Nanobody substitutions at the interface with a DUF3486 family protein

The target was a DUF3486 family protein, possibly a single domain of it: MEKSVSTHAKDISTNDLNKWLEAVVTNKVNGKEIGEKEAKELQRLGKRSVSLEVATSIADYLTKYEVENQVSRLLQSIDLLMVIMEDELGIDEEKRNKAVAKLNEKYEAYIKEQQEKIKEQQKQETQETDRSEKVVSMKPKNE

The starting nanobody, numbered sequentially rather than by an antibody scheme, was: QVQLQESGGGLVQAGGSLRLSCAASGNTLSTFYMGWYRQAPGKEREFVAAIIGDSFILYADSVKGRFTISRDNAKNTVYLQMNSLKPEDTAVYYCASNAGRYWGQGTQVTVSS

Computed backbone of the complex, before any changes:
Amino acid sequence: MEKSVSTHAKDISTNDLNKWLEAVVTNKVNGKEIGEKEAKELQRLGKRSVSLEVATSIADYLTKYEVENQVSRLLQSIDLLMVIMEDELGIDEEKRNKAVAKLNEKYEAYIKEQQEKIKEQQKQETQETDRSEKVVSMKPKNE
Amino acid sequence: QVQLQESGGGLVQAGGSLRLSCAASGNTLSTFYMGWYRQAPGKEREFVAAIIGDSFILYADSVKGRFTISRDNAKNTVYLQMNSLKPEDTAVYYCASNAGRYWGQGTQVTVSS
């Protein structure tokens, strides 16, 4: 008599989970390039189940791995821009220092603007509080 | 680029214990995953244990309950405490980072009956 088939995916073994992580991170299985057979095995592994605790741990790891990749790509782009600025456009240290000073001025202006927005918000909240207290309570402000 | 250096291997009698260490240097982002593999003569390299971050730990079924992986982030070092050793644990033990992207040179563990 054939047993009924579960509708839930089978839990992944620890060895297979580590194989899955190797494939995601290195694009290899057991240190070897992924061929047709390995790709089919990975498809089957990708349908296995994990607990929420394990899923969260995998997500944390892969997020940090992806952050490392994005930082590396950004640094490569910055290196390219530095070569262009120095070698093609002739931007020297003096010109960079002027640009830094301009950036600092922009940042200081932004901070001042945010501080003024906070002051204006605090004025509105004080006025709204006074109106609310006047409606619900007898305050000395002609109440 | 990360560099890995294993230590702590040796000869031990069955039932005994050893502690392996793997010191990592270089890019510390590549050491979020640290793991141990082993290769016995005539056999393929096999997974033993991994620690991912501080608390996400994986063990191969053959070592679960006998081996403990841990790390000291201040020293960039991962440890493998091996208890109740068996002759079938005899192998060269390799430290790996980033799910097998980087490998150490290996350290020999020999368990005599």

All structures and changes in binding were computed, and none was checked by experiment.

1. The first trial made p.Asn27Phe in the binder's CDR1, where asparagine had formed a hydrogen bond with target Glu68. For binding to the target, the substitution was predicted to be harmful, and the starting design remained the current lead. The variant could not be placed reliably on the target. Phenylalanine has no side-chain hydrogen-bond donor, which probably made it a poorer neighbour for a carboxylate.

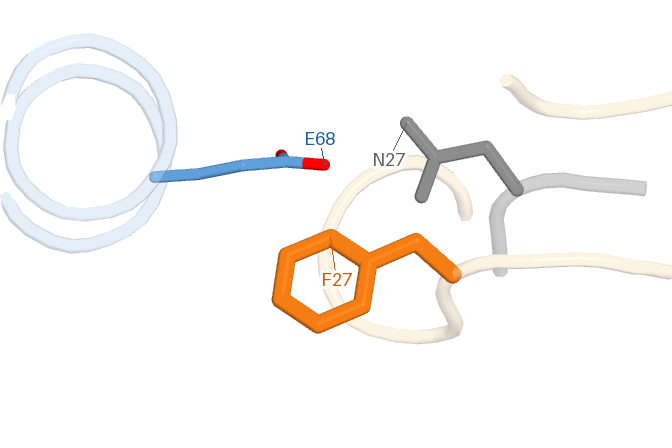
The p.Asn27Phe site with target Glu68, showing the old side chain in gray, the new one in orange and the target in blue. Dashes in these pictures mark polar contacts in a single prediction; a bond that most other predictions lack is treated as absent in the text.

2. In CDR2, p.Leu58Lys replaced a leucine that rested against target Leu17. Adding it to the binder was expected to weaken binding, so it was dropped. No dependable model of the complex emerged. A likely cost was putting a charged, flexible side chain where a nonpolar one had shielded a hydrophobic part of a target helix.

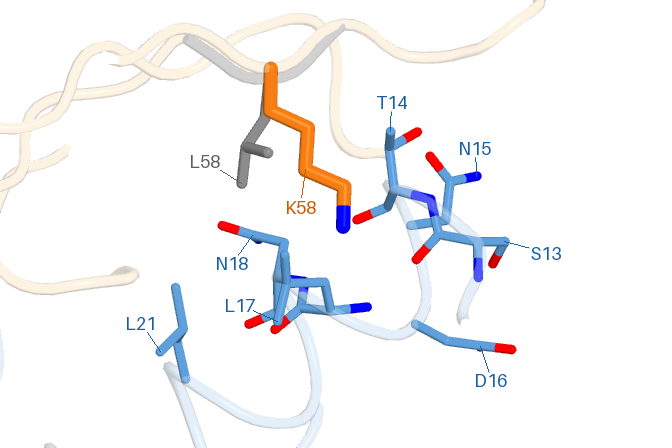
The p.Leu58Lys variant laid onto the earlier pose, near target Thr14, Leu17, Asn18 and Leu21.

3. The substitution p.Leu58Pro changed the same binder leucine beside target Leu17. The computed call was that binding went down, and leucine stayed. Proline's contacts were uncertain, but its short ring may have failed to reach the target, and its constrained backbone may have distorted the binder locally.

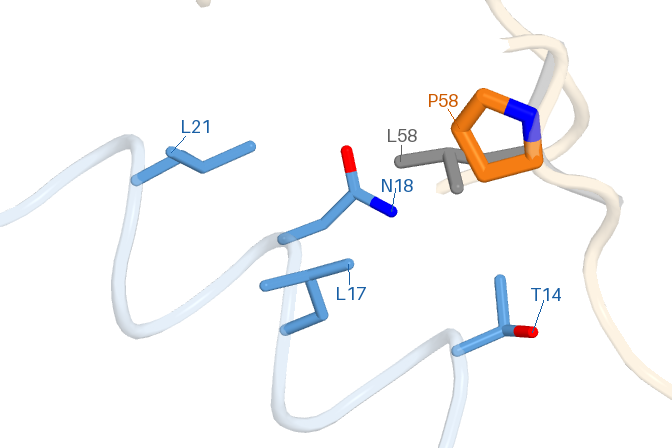
The p.Leu58Pro site with target Thr14, Leu17, Asn18 and Leu21.

4. The pair p.Leu29Gln/p.Gly100Phe altered a CDR1 leucine lying against target Glu68 and a CDR3 glycine that only grazed target Thr26. It was predicted to harm binding and was not kept. The bound arrangement was unresolved. Glutamine may have given up nonpolar contact, or phenylalanine may have crowded a loop that relied on glycine's flexibility; the trial could not separate these effects.

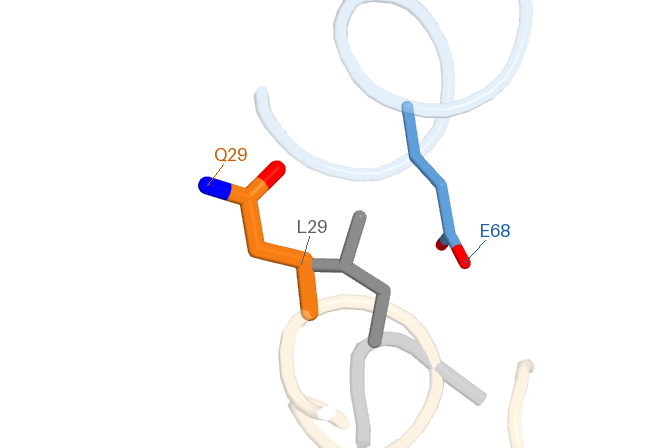
The p.Leu29Gln site with target Glu68.

5. With p.Ser30Arg/p.Asn98Met, the binder exchanged a CDR1 serine hydrogen-bonded to target Glu68 and a CDR3 asparagine hydrogen-bonded to target Tyr61. Together these were expected to make binding weaker, leaving the current lead unchanged. Arginine can pair with glutamate, but there was no trustworthy structure to support such a salt bridge. Either longer side chain might have been hard to accommodate.

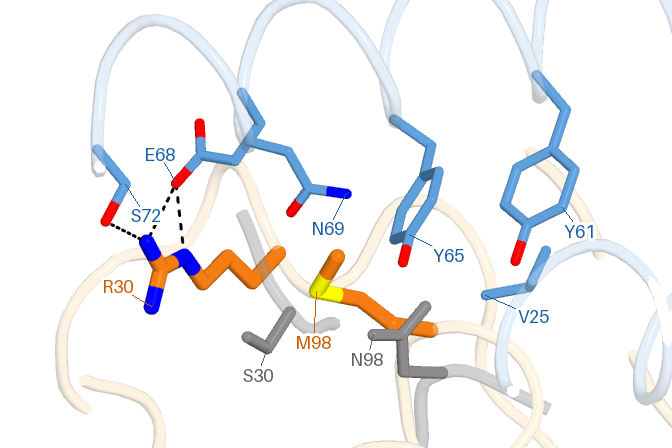
The p.Ser30Arg/p.Asn98Met sites with target residues including Val25, Tyr61, Tyr65 and Glu68.

6. Next came p.Tyr33Trp/p.Phe56Val. Binder Tyr33, in CDR1, had hydrogen-bonded to target Asn18 and leaned on target Tyr61, while binder Phe56, in CDR2, had covered target Val54, Ser57 and Ile58. Predicted binding was down, and both original residues stayed. New contacts could not be assigned. Tryptophan's extra bulk and missing hydroxyl, valine's smaller surface, or both could have been responsible.

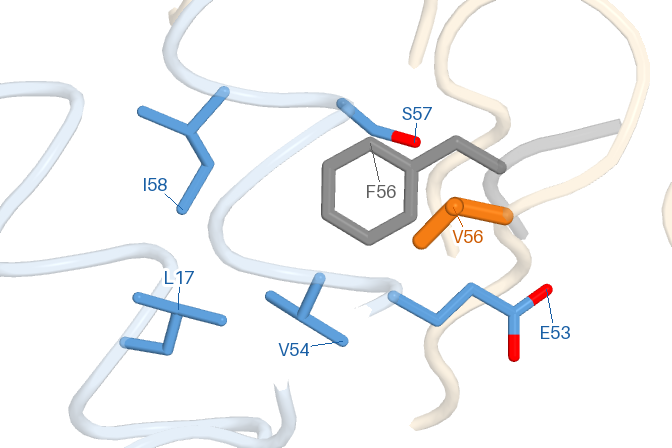
The p.Phe56Val site with target Leu17, Glu53, Val54, Ser57 and Ile58.

7. On its own, p.Phe56Asn replaced the binder ring that lay over target Val54, Ser57 and Ile58. Its modelled effect on binding was harmful, and it was set aside. Although the variant had no well-defined position on the target, a small polar amide was plausibly a poor cover for this largely hydrophobic helical patch.

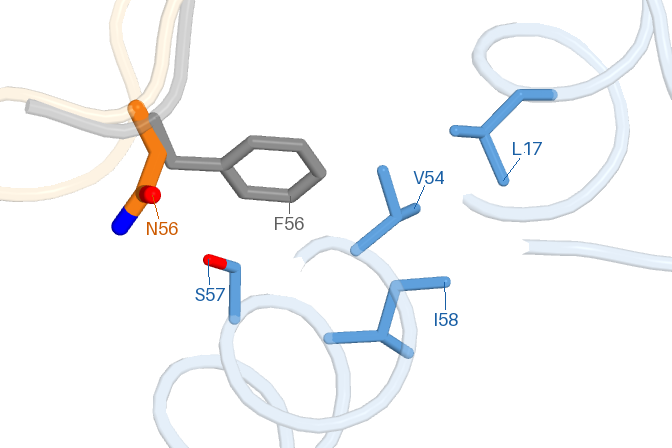
The p.Phe56Asn variant laid onto the earlier pose, with target Leu17, Val54, Ser57 and Ile58.

8. The pair p.Phe32His/p.Arg101Leu involved CDR1 and CDR3. Binder Phe32 had sat against target Tyr61 and Lys64, and binder Arg101 had hydrogen-bonded to the target's Val25 backbone and Tyr65. Adding the pair was expected to tighten binding, and this design became the current lead. Binder His32 kept the same neighbours, while binder Leu101 traded arginine's hydrogen bonds for contact with target Thr26. Histidine may have suited the charged surroundings while preserving a flat ring, and leucine may have been cheaper to bury than arginine. Neither could be credited alone.

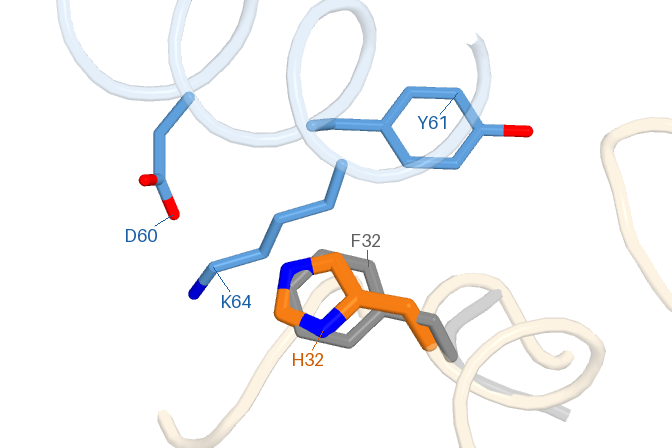
The p.Phe32His site with target Asp60, Tyr61 and Lys64.

9. In that background, p.Asn98Leu replaced a CDR3 asparagine that hydrogen-bonded to target Tyr61 and touched target Tyr65. The computed call was that binding fell steeply, so asparagine was retained. No reliable complex was obtained. Because leucine is only somewhat larger, the result suggested that the amide's polarity or flat shape mattered, either at the interface or within the loop.

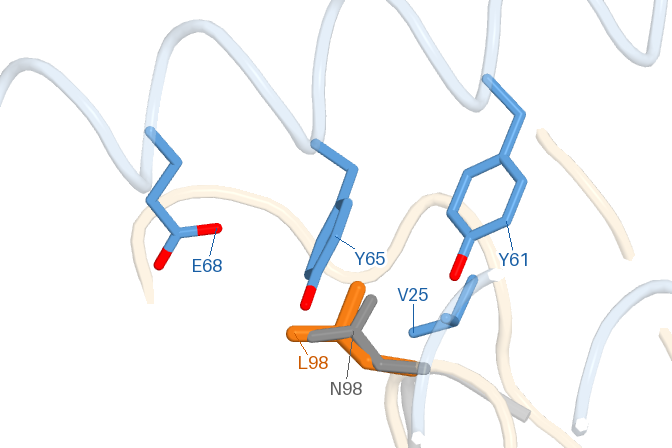
The p.Asn98Leu variant laid onto the earlier pose, with target Val25, Tyr61, Tyr65 and Glu68.

10. The pair p.Tyr33Phe/p.Tyr59Asn changed the binder tyrosine that bridged target Asn18 and Tyr61, along with a CDR2 tyrosine whose backbone hydrogen-bonded to target Thr14. It was predicted to be detrimental to binding and was discarded. Binder Phe33 met target Leu21 and Tyr61 but lacked the hydrogen bond to Asn18, and binder Asn59 scarcely reached target Thr14. Elsewhere, binder Tyr37 gained packing with target Asn18, and binder Asn98 lost its packing with target Tyr65. Either missing hydrogen bond could have explained the decline.

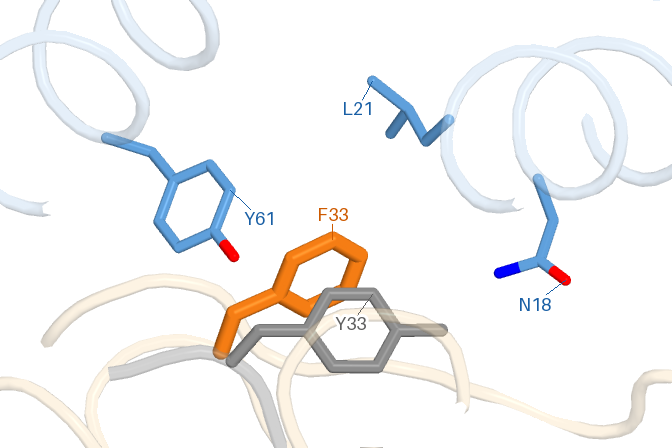
The p.Tyr33Phe site with target Asn18, Leu21 and Tyr61.

11. In CDR3, p.Ala99Ser added a hydroxyl to a residue that abutted target Glu22. It was expected to make binding tighter and joined the current lead. Binder Ser99 lay against target Val25 and hydrogen-bonded to target Tyr61 through both backbone and side chain. Binder Leu101 gained contact with target Val25 and Tyr65, while binder Asn98 lost its hydrogen bond to target Tyr61. Serine appeared to take over that polar role and let the loop settle more closely.

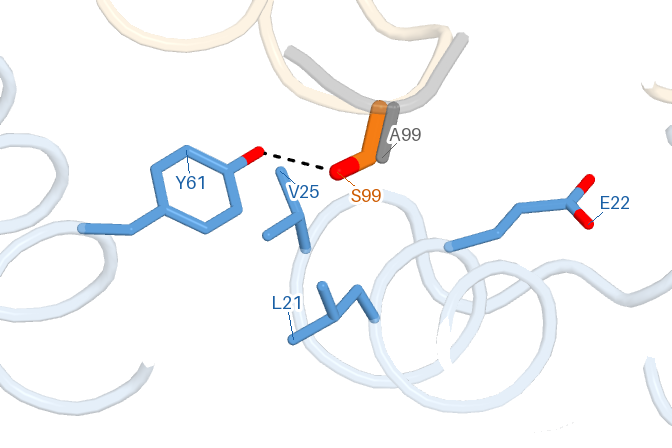
The p.Ala99Ser site with target Leu21, Glu22, Val25 and Tyr61.

12. The substitution p.Asn98Phe replaced a binder asparagine that by then only brushed target Val25, Thr26, Tyr61, Tyr65 and Glu68. Predicted binding was sharply down, and the current lead stood. The ring's contacts could not be established, and asparagine's faint ones did not explain so large a loss. Perhaps the space was too confined for a ring, or asparagine helped to shape CDR3.

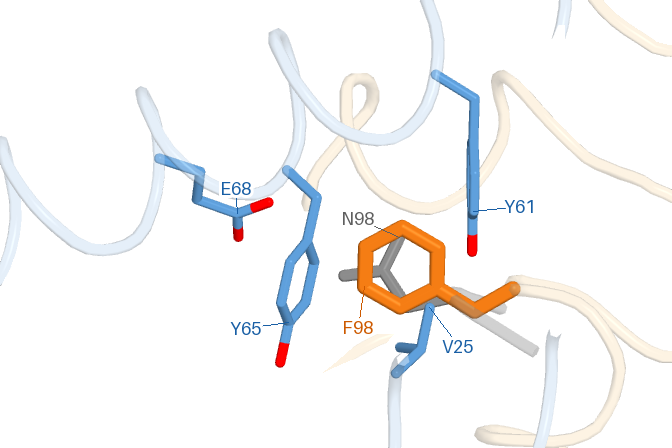
The p.Asn98Phe site with target Val25, Tyr61, Tyr65 and Glu68.

13. With p.Tyr59Trp, a larger ring went onto the CDR2 residue whose backbone hydrogen-bonded to target Thr14. For binding, this was predicted to be beneficial, and it was carried forward. Binder Trp59 kept that bond and added a backbone-to-backbone hydrogen bond with target Asn15. In the binder's framework, Tyr37 gained hydrogen bonding and packing with target Glu22, and the Arg45 backbone bonded to target Asn30. Since these gains did not involve the indole itself, tryptophan may have acted by adjusting how the nanobody sat.

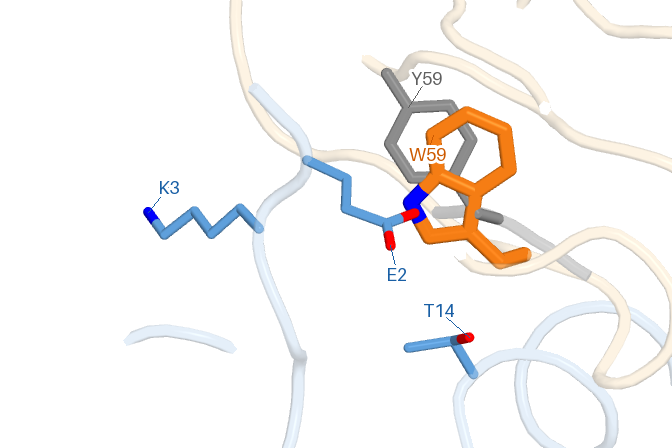
The p.Tyr59Trp site with target Glu2, Lys3 and Thr14.

14. The substitution p.Tyr33Ile removed the CDR1 phenol that hydrogen-bonded to target Asn18 and pressed against target Tyr61. It was expected to make binding much weaker and was rejected. The variant gave no credible bound structure. Isoleucine offers neither a hydroxyl nor an aromatic face, so it probably could serve neither of tyrosine's partners well.

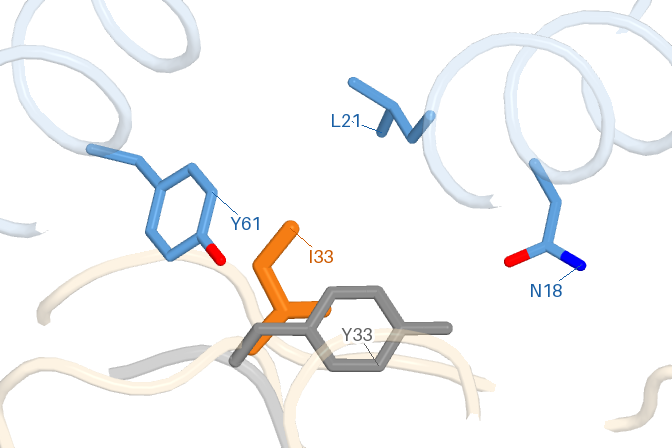
The p.Tyr33Ile site with target Asn18, Leu21 and Tyr61.

15. In CDR2, p.Ile57Thr changed an isoleucine in only glancing contact with target Thr14. The computed call was that binding stayed about flat, and the current lead kept isoleucine. Threonine made similarly marginal contact, which suggested that this side chain contributed little to the interface.

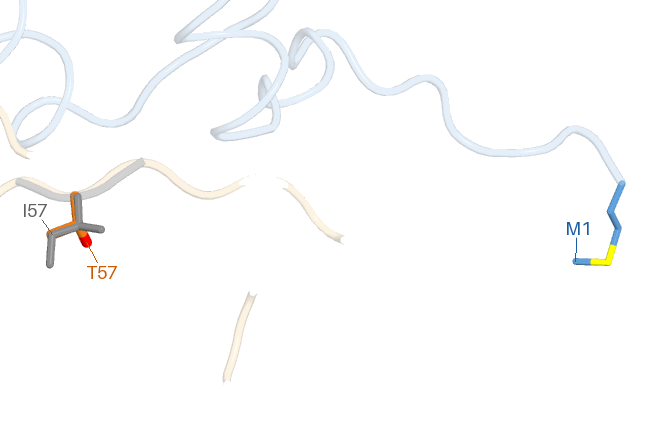
The p.Ile57Thr site with target Met1.

16. The substitution p.Leu58Val shortened a binder leucine that now nestled against target Thr14 and Asn18. It was predicted to be very harmful to binding and was not adopted. Valine's placement was uncertain. Taken with the lysine and proline trials, this implied that hydrophobicity was not enough: the site seemed to need leucine's reach, with branching farther from the backbone.

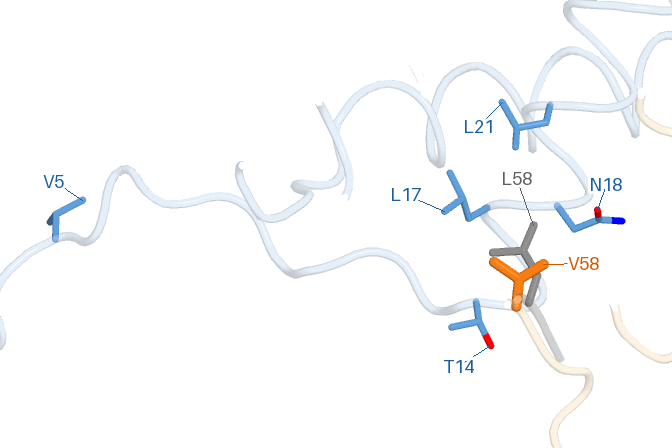
The p.Leu58Val site with target Val5, Thr14, Leu17, Asn18 and Leu21.

17. The pair p.Tyr33Asn/p.Gly100Ser replaced the binder tyrosine spanning target Asn18 and Tyr61 and the CDR3 glycine skimming target Thr26. Adding it was expected to weaken binding greatly, so the current lead was unchanged. No new contacts could be trusted. Asparagine can form hydrogen bonds but lacks tyrosine's length and ring, a plausible cause given the isoleucine trial, although serine may also have contributed.

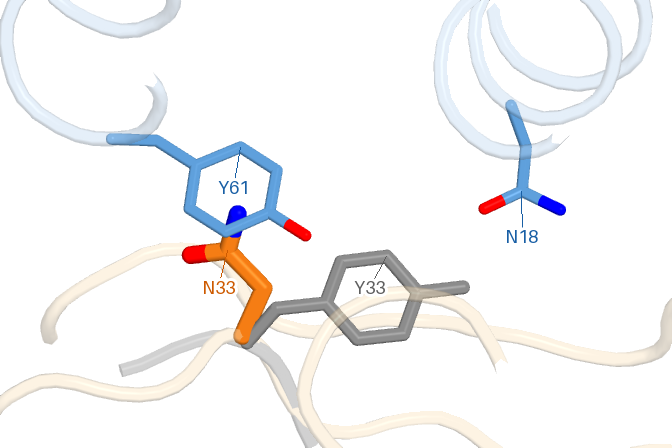
The p.Tyr33Asn site, with the variant laid onto the earlier pose beside target Asn18 and Tyr61.

18. In CDR2, p.Phe56Pro replaced a ring then seated against target Leu17, Val54 and Ser57. Predicted binding was far down, and phenylalanine stayed. The modelling did not settle on a convincing complex. Proline probably left much of the hydrophobic patch uncovered and may also have bent the loop.

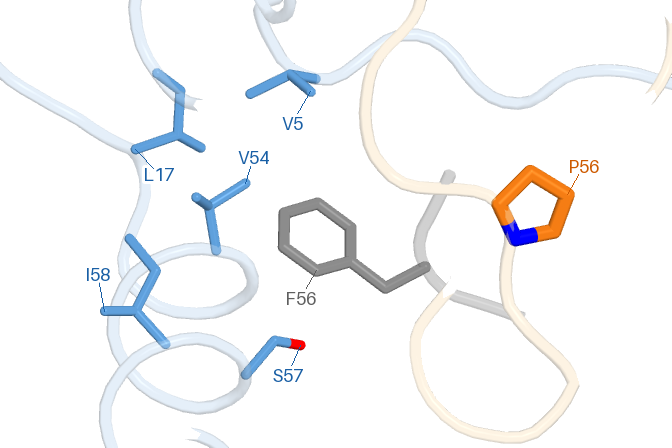
The p.Phe56Pro variant laid onto the earlier pose, with target Val5, Leu17, Val54, Ser57 and Ile58.

The best design overall came from trial 13 and carried p.Phe32His/p.Tyr59Trp/p.Ala99Ser/p.Arg101Leu: QVQLQESGGGLVQAGGSLRLSCAASGNTLSTHYMGWYRQAPGKEREFVAAIIGDSFILWADSVKGRFTISRDNAKNTVYLQMNSLKPEDTAVYYCASNSGLYWGQGTQVTVSS

Its predicted binding was far better than that of the starting nanobody, and its interface was modelled with moderate confidence. It covered a mostly helical surface, chiefly target Thr14 to Thr26 and Val54 to Glu68. The model also showed binder His32 hydrogen-bonded to target Asp60, and binder Glu44 in a salt bridge with Lys32 in a target loop.

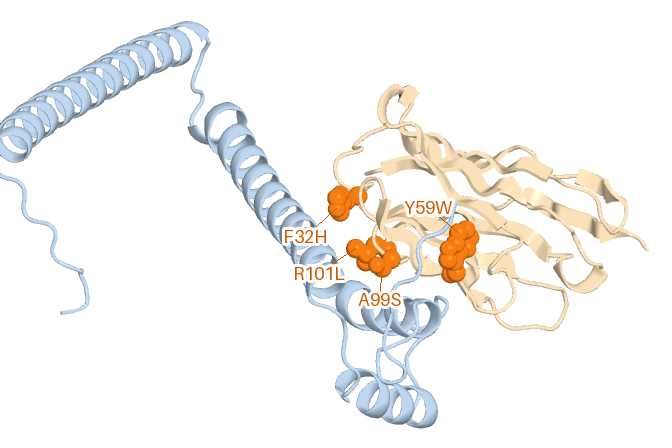
The whole final complex, with the target pale blue, the binder pale orange and the side chains that differ from the start as orange spheres.

The predictions favored a binder that kept Tyr33, Phe56 and Leu58. Position 33 appeared to need a ring for target Tyr61 and a hydroxyl for target Asn18. Position 56 suited a broad hydrophobic ring over target Leu17, Val54 and Ser57, and position 58 suited leucine's length beside target Thr14 and Asn18. Tryptophan was preferred at binder position 59, whose backbone engaged target Thr14 and Asn15. The binder's framework Tyr37 and Phe47 also met target Asn18, but were never varied.

In CDR3, the predictions favored asparagine at 98 and a small hydroxyl side chain at 99, directed toward target Tyr61. Binder Leu101, against target Val25, Thr26 and Tyr65, was favored together with binder His32, the two having been tried only as a pair. The predictions argued against hydrophobic replacements at binder position 98, removing the aromatic ring at 33 or 56, and shortening or charging 58. Phenylalanine at 27 was also disfavored, while the evidence against changing 29, 30 and 100 came only from paired substitutions.